Editing a minibinder against TrpR, YerC/YecD

The target was the bacterial protein TrpR, YerC/YecD, possibly a single domain of it: MDWNTKENRQLIAGILKLENADEAKRFLRDLMTPQEIKEFANRFEAASLLSSDMQYNYIIEKTGLSSATIARIAKWLYGSLGGYRLILARLSNPIANHHHNHPKLRKGLSLS

The starting design was a 73-residue minibinder: SKEEAVRIFDELVNKTEGDAKGYSIVAKQAVREGMNKKQGEELLAEFQEFGAENPDDPYVQLLVRVFKEAINQ

The two are predicted to dock like this:
Amino acid sequence: MDWNTKENRQLIAGILKLENADEAKRFLRDLMTPQEIKEFANRFEAASLLSSDMQYNYIIEKTGLSSATIARIAKWLYGSLGGYRLILARLSNPIANHHHNHPKLRKGLSLS
Amino acid sequence: SKEEAVRIFDELVNKTEGDAKGYSIVAKQAVREGMNKKQGEELLAEFQEFGAENPDDPYVQLLVRVFKEAINQ
């Protein structure tokens, strides 16, 4: 994967501009088909379940993914790049990412 | 036996990092929990591809050999 192509840089820059759930939903819906969104959501769910030491057969039934796909997700989850591990850690520690303050206060003040 | 395969995969989890660690975790879980024939063949194919990419890695080669034996029992 060449991340330095103009198209790839533009995609990453677009993702980094998302500010809330509504914007993420709108961008994902325009970028991907409903089937693609479901597939990627199932892959992320499998990564979350693997990181929580859930049973292999439970993960297959819950996500509908093939055994090979779950194995690749585990490979990436524990791999050196660790994109799944990075994001899952942030989701599991919301207090560590920001104070338990009103979202308006956080967004309004930090933007100024 | 399944118990011996799980023990070997546990050692591989502890002795490996990255991709090999992730695959060893799945191999352990799949053998311990049980899998149907299709699931075993899909996993073996994935591990064999990984083994072909890492021909000189004795841990990866052990993973593939032990898993292949486990699904044939």

The binder sat on the target through its second and third helices. On helix 2, Asp19, Tyr23 and Ile25 covered target Ala71, Lys75 and Tyr78, while Val26 and Ala30 rested against target Tyr56. Binder Glu33 hydrogen-bonded to the backbone of target Tyr56 and Asn57. On helix 3, Leu43 touched target Tyr56 and Ser67, Glu42 bonded to the backbone of that serine, and Glu46 formed a salt bridge with target Arg72.

All structures and binding outcomes here were computed, and none was measured. Each candidate was built on the best design so far, called the baseline, and compared with it.

For this binder, E33L with E42Y was predicted to hinder binding greatly. The candidate could not be placed reliably on the target. Both glutamates had hydrogen-bonded to the target backbone, which leucine cannot do and a bulky tyrosine may not have managed.

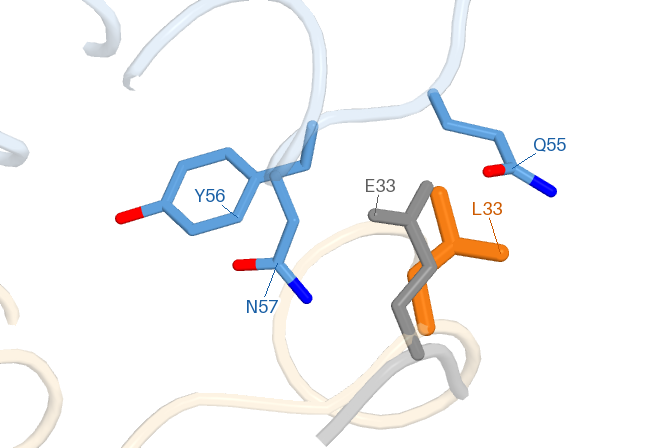
E33L laid onto the earlier pose beside target Gln55, Tyr56 and Asn57, with the old side chain gray, the new one orange and target residues blue. Here and below, any dashes link polar atoms that lie close in one sampled model; a bond that most other predictions lack is treated as absent in the text.

Q39M and F47H, when compared with the baseline, produced far looser predicted binding. No dependable pose emerged. On binder helix 3, Gln39 had only grazed target Asn57, Ile60 and Ser67, and Phe47 had no lasting contact, so the contacts explained little. A polar histidine may have disturbed the binder's own packing.

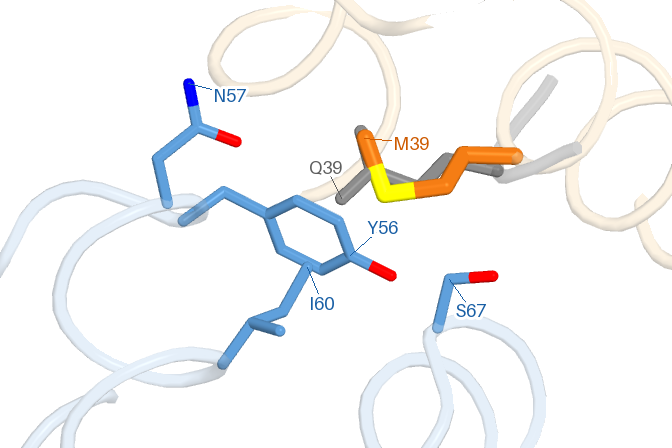
Q39M with target Tyr56, Asn57, Ile60 and Ser67.

Y23L with E42A was expected to make this binder stick less tightly. Its position on the target became uncertain. Leucine offered less surface than tyrosine to target Ala71 and Lys75, and alanine could not keep the side-chain bond to target Ser67. Either could have mattered.

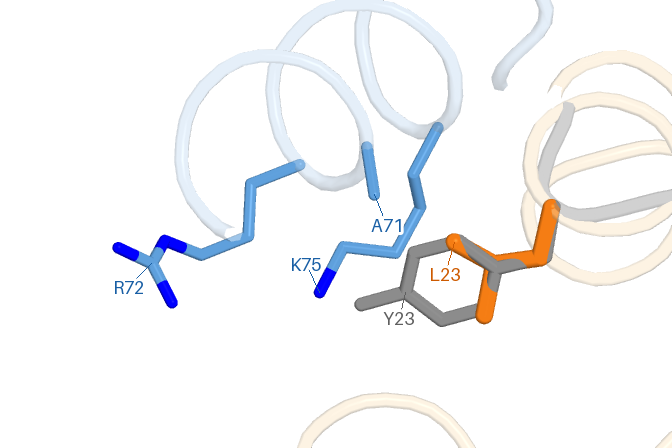
Y23L laid onto the earlier pose beside target Ala71, Arg72 and Lys75.

Scored E33I with E42H. Verdict: a large predicted loss. Again the complex had no trustworthy arrangement. Isoleucine could not accept hydrogen bonds from the backbone of target Tyr56 and Asn57, and histidine may have been a poor substitute beside target Ser67.

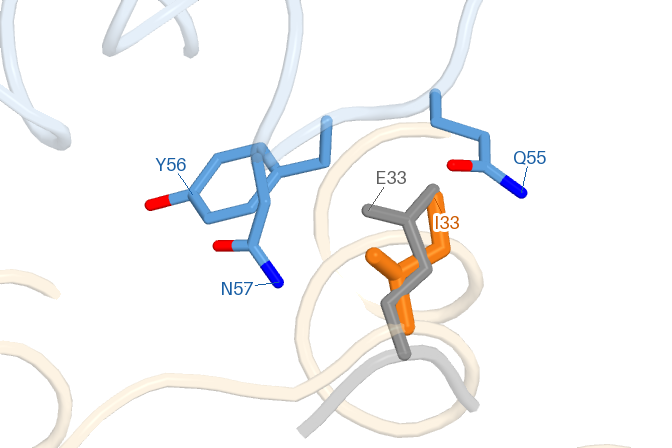
E33I laid onto the earlier pose beside target Gln55, Tyr56 and Asn57.

For this binder, N36S with L43M was predicted to help binding. Loop position 36 made no lasting target contact with either residue. Binder Met43 kept leucine's contacts with target Tyr56 and Ser67, reached Ala71 and bonded to Ser67 through its backbone. Binder Gln39 and Glu42 also gained bonds to that serine, and Val26 reached target Ala74. Flexible methionine may have let the helices settle closer, although Ser36 could have contributed indirectly. Both edits entered the baseline.

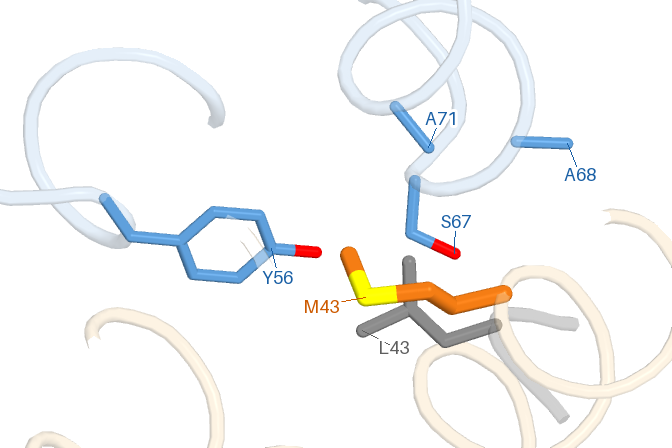
L43M with target Tyr56, Ser67, Ala68 and Ala71.

D19E, when compared with the baseline, produced tighter predicted binding. Both acids lay against target Lys75, and the longer glutamate perhaps sat more comfortably by its positive charge. Farther along helix 2, binder Gln29 gained a hydrogen bond to the backbone of target Met54. The edit was carried forward.

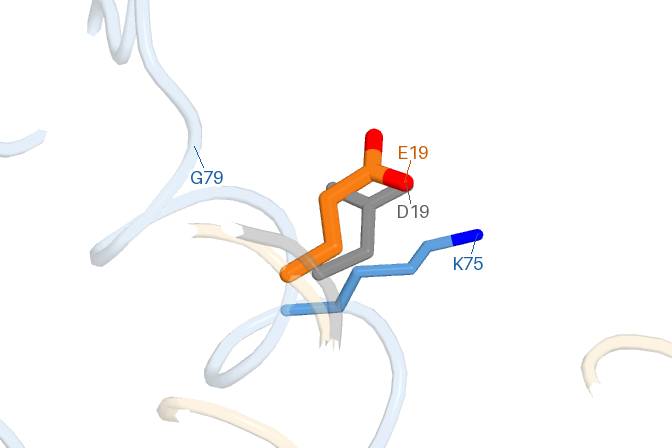
D19E with target Lys75 and Gly79.

Put simply, E33K was expected to make this binder stick much less tightly. Lysine bonded to target Gln55 and touched Asn57, but gave up the bonds to the backbone of Tyr56 and Asn57. Binder Gln29 also lost its bond to target Met54, though Phe50 reached target Lys75. This lone edit suggested that the site wanted a hydrogen-bond acceptor, since exposed backbone amides suit a carboxylate and not an amine.

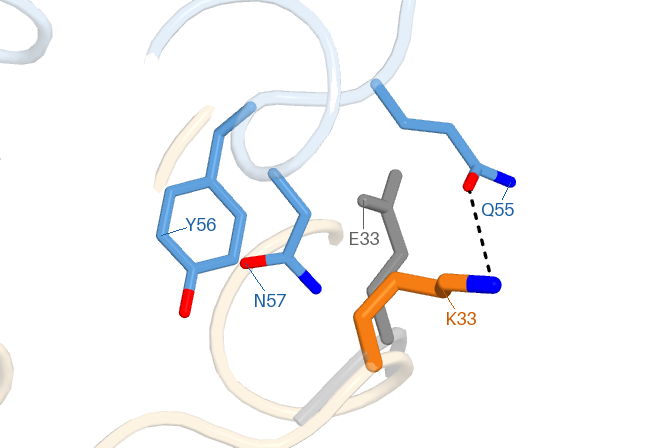
E33K with target Gln55, Tyr56 and Asn57.

Scored Y23L with Q29D. Verdict: a predicted gain. Binder Leu23 covered target Ala71 and Lys75 as tyrosine had, and Phe50 came onto that lysine, perhaps given room by the smaller residue. Binder Asp29 lost glutamine's bonds to target Asp53 and Met54 and only brushed the surface, so its contacts did not explain the gain. Both edits were kept. The result also cast suspicion on E42A in the earlier Y23L candidate, although the baseline had since changed.

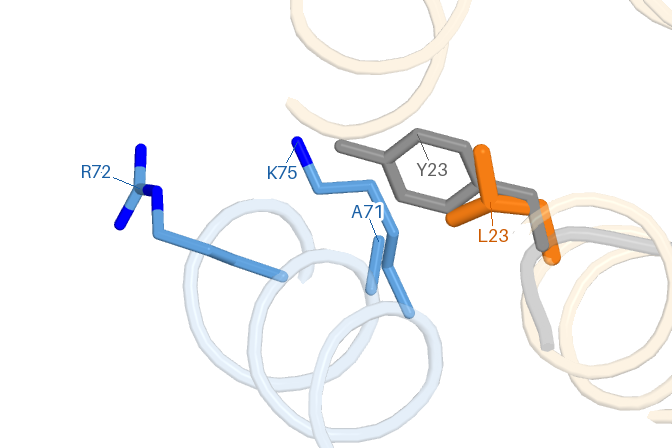
Y23L with target Ala71, Arg72 and Lys75.

For this binder, V26L with E42F was predicted to hinder binding severely. Binder Leu26 kept valine's contacts and added target Ile70. Phe42, however, could not hydrogen-bond to target Ser67 and scarcely met the surface, and binder Gln39 stopped resting on that serine. The lost polar contact was a plausible cause, but crowding by leucine remained possible.

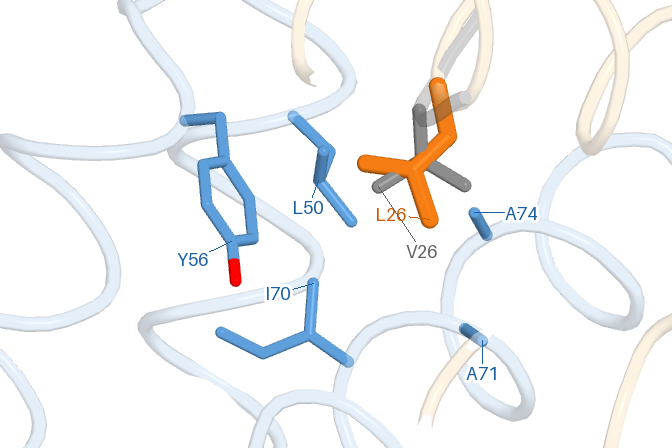
V26L with target Leu50, Tyr56, Ile70, Ala71 and Ala74.

E19S and A30M, when compared with the baseline, produced much looser predicted binding. Binder Ser19 still touched target Lys75 and bonded to its backbone, but carried no complementary charge. Met30 stayed on target Tyr56, while binder Val26 lost target Ala71 and Ala74. The larger residue at 30 may have propped helix 2 away.

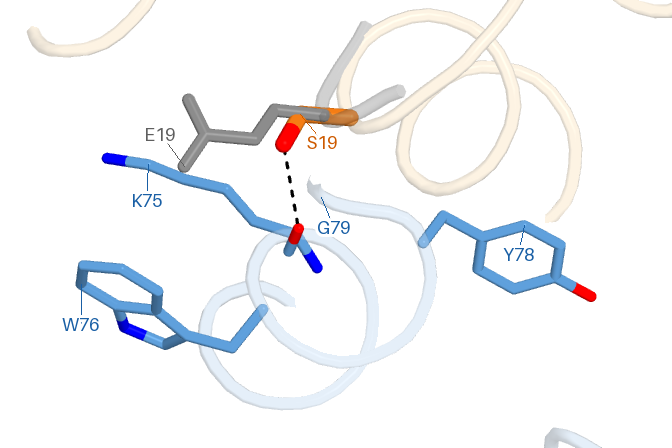
E19S with target Lys75, Trp76, Tyr78 and Gly79.

Q39M with F50Y was expected to make this binder stick less tightly. Binder Met39 kept its backbone bond to target Ser67 but no longer lay against it. Tyr50 touched target Lys75 as phenylalanine had, with no new bond from its hydroxyl. The reduced contact at the serine may have been the cost.

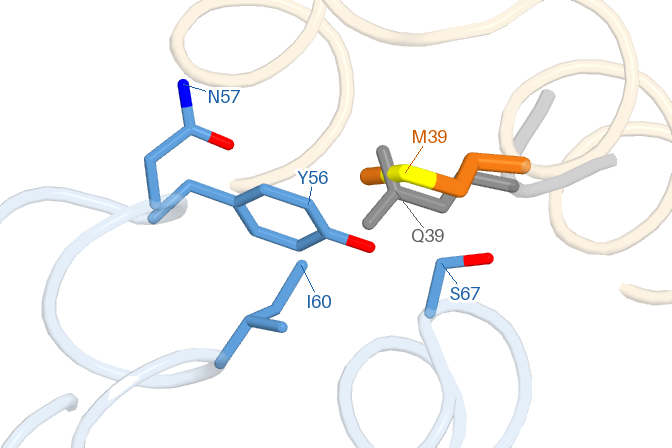
Q39M with target Tyr56, Asn57, Ile60 and Ser67.

Scored G22V. Verdict: a large predicted loss. The candidate had no reliable pose. Binder Gly22, on helix 2, had just skimmed target Ala74 and Tyr78. That light contact probably marked a tight space, with too little room for branched valine.

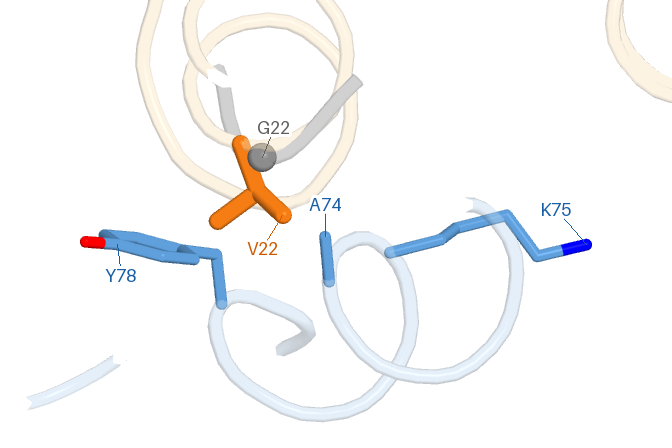
G22V laid onto the earlier pose beside target Ala74, Lys75 and Tyr78.

For this binder, L23Y with A30F was predicted to hinder binding greatly. The restored Tyr23 touched target Ala71 and Lys75, and Phe30 extended from target Tyr56 to Ser67, while binder Glu46 lost target Ala71. Earlier baselines had accommodated tyrosine, so the bulky ring at 30 seemed the likelier problem, though the reversion may have added to it.

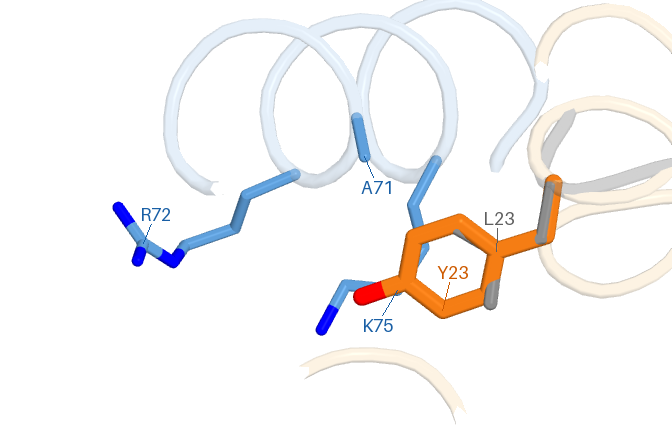
L23Y with target Ala71, Arg72 and Lys75, the old binder laid onto the new pose.

R32E, when compared with the baseline, produced roughly equivalent predicted binding. This helix 2 position held no lasting target contact with either charge, which probably explained its tolerance. Binder Asp29 picked up a salt bridge with target Arg106, to no evident benefit. The edit was not kept.

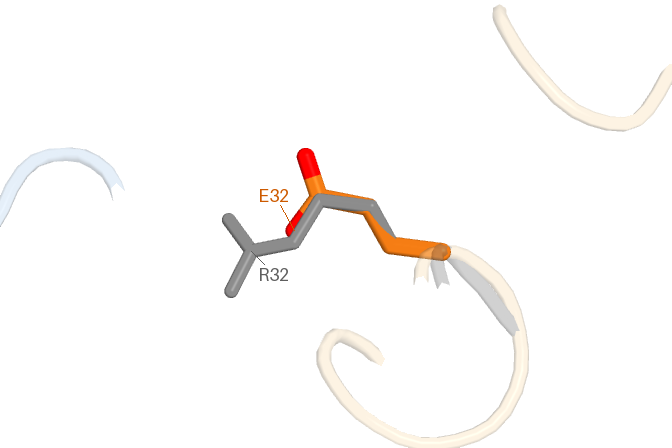
R32E, the old binder laid onto the new pose, with no target residue near enough to draw.

Put simply, G22A with E33M was expected to make this binder stick far less tightly. Binder Met33 touched target Tyr56 and Asn57 without glutamate's hydrogen bonds. Ala22 rested on target Ala74 and Tyr78, but binder Val26 and Ile25 lost those same residues, as though displaced, and Gln39 no longer lay against target Ser67. New contacts, including a salt bridge from binder Glu53 to target Lys75, apparently did not compensate.

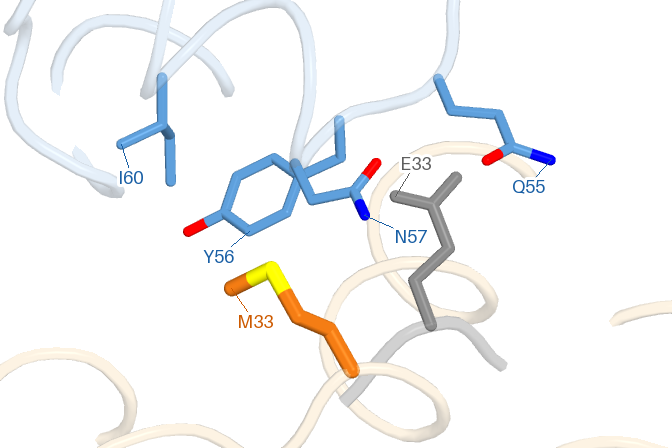
E33M with target Gln55, Tyr56, Asn57 and Ile60.

Scored A30E with E33R. Verdict: a large predicted loss. No credible pose was found. Glutamate put a larger, charged group where binder Ala30 had met target Tyr56, and arginine, like lysine, could not accept bonds from the target backbone. Their effects could not be separated.

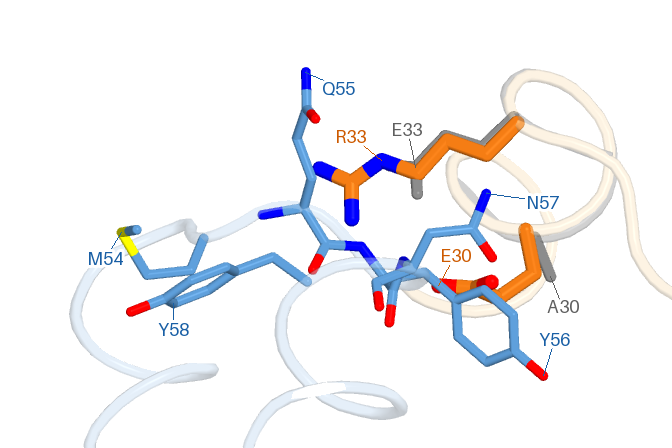
E33R and A30E laid onto the earlier pose beside target Met54, Gln55, Tyr56, Asn57 and Tyr58.

The best design carried D19E, Y23L, Q29D, N36S and L43M. It had a confidently modelled interface and far better predicted binding than the start: SKEEAVRIFDELVNKTEGEAKGLSIVAKDAVREGMSKKQGEEMLAEFQEFGAENPDDPYVQLLVRVFKEAINQ

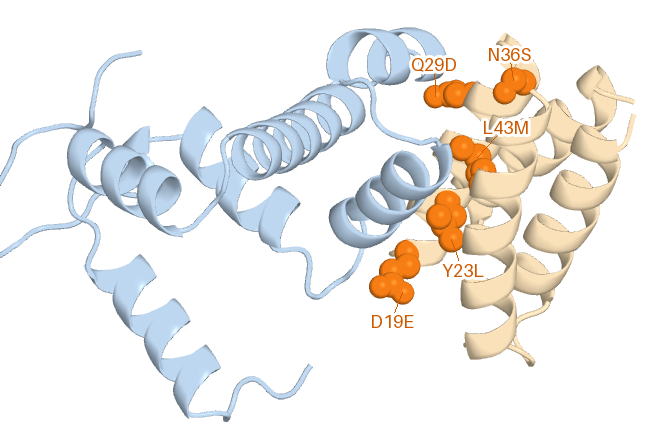
The final complex, with the target pale blue, the binder pale orange and side chains that differ from the start as orange spheres.

The predictions favored a close-fitting nonpolar centre: binder Leu23, Ile25, Val26, Ala30 and Met43 spread over target Tyr56, Ala71, Ala74 and Tyr78. Around it they favored polar anchors, with binder Glu33 accepting bonds from the backbone of target Tyr56 and Asn57, and Gln39 and Glu42 holding target Ser67. Target Arg72 and Lys75 were met by binder Glu46, with Glu19 and Phe50 also lying against the lysine.

The clearest things to avoid, each tested alone, were lysine at binder position 33 and valine in place of Gly22. Every candidate that replaced Glu42 or enlarged Ala30 also fared worse, though always alongside another edit. Overall, the predictions favored keeping the acids at 33 and 42, glycine at 22 and a small side chain at 30, and extra contacts from bulkier residues were no assurance of a better design.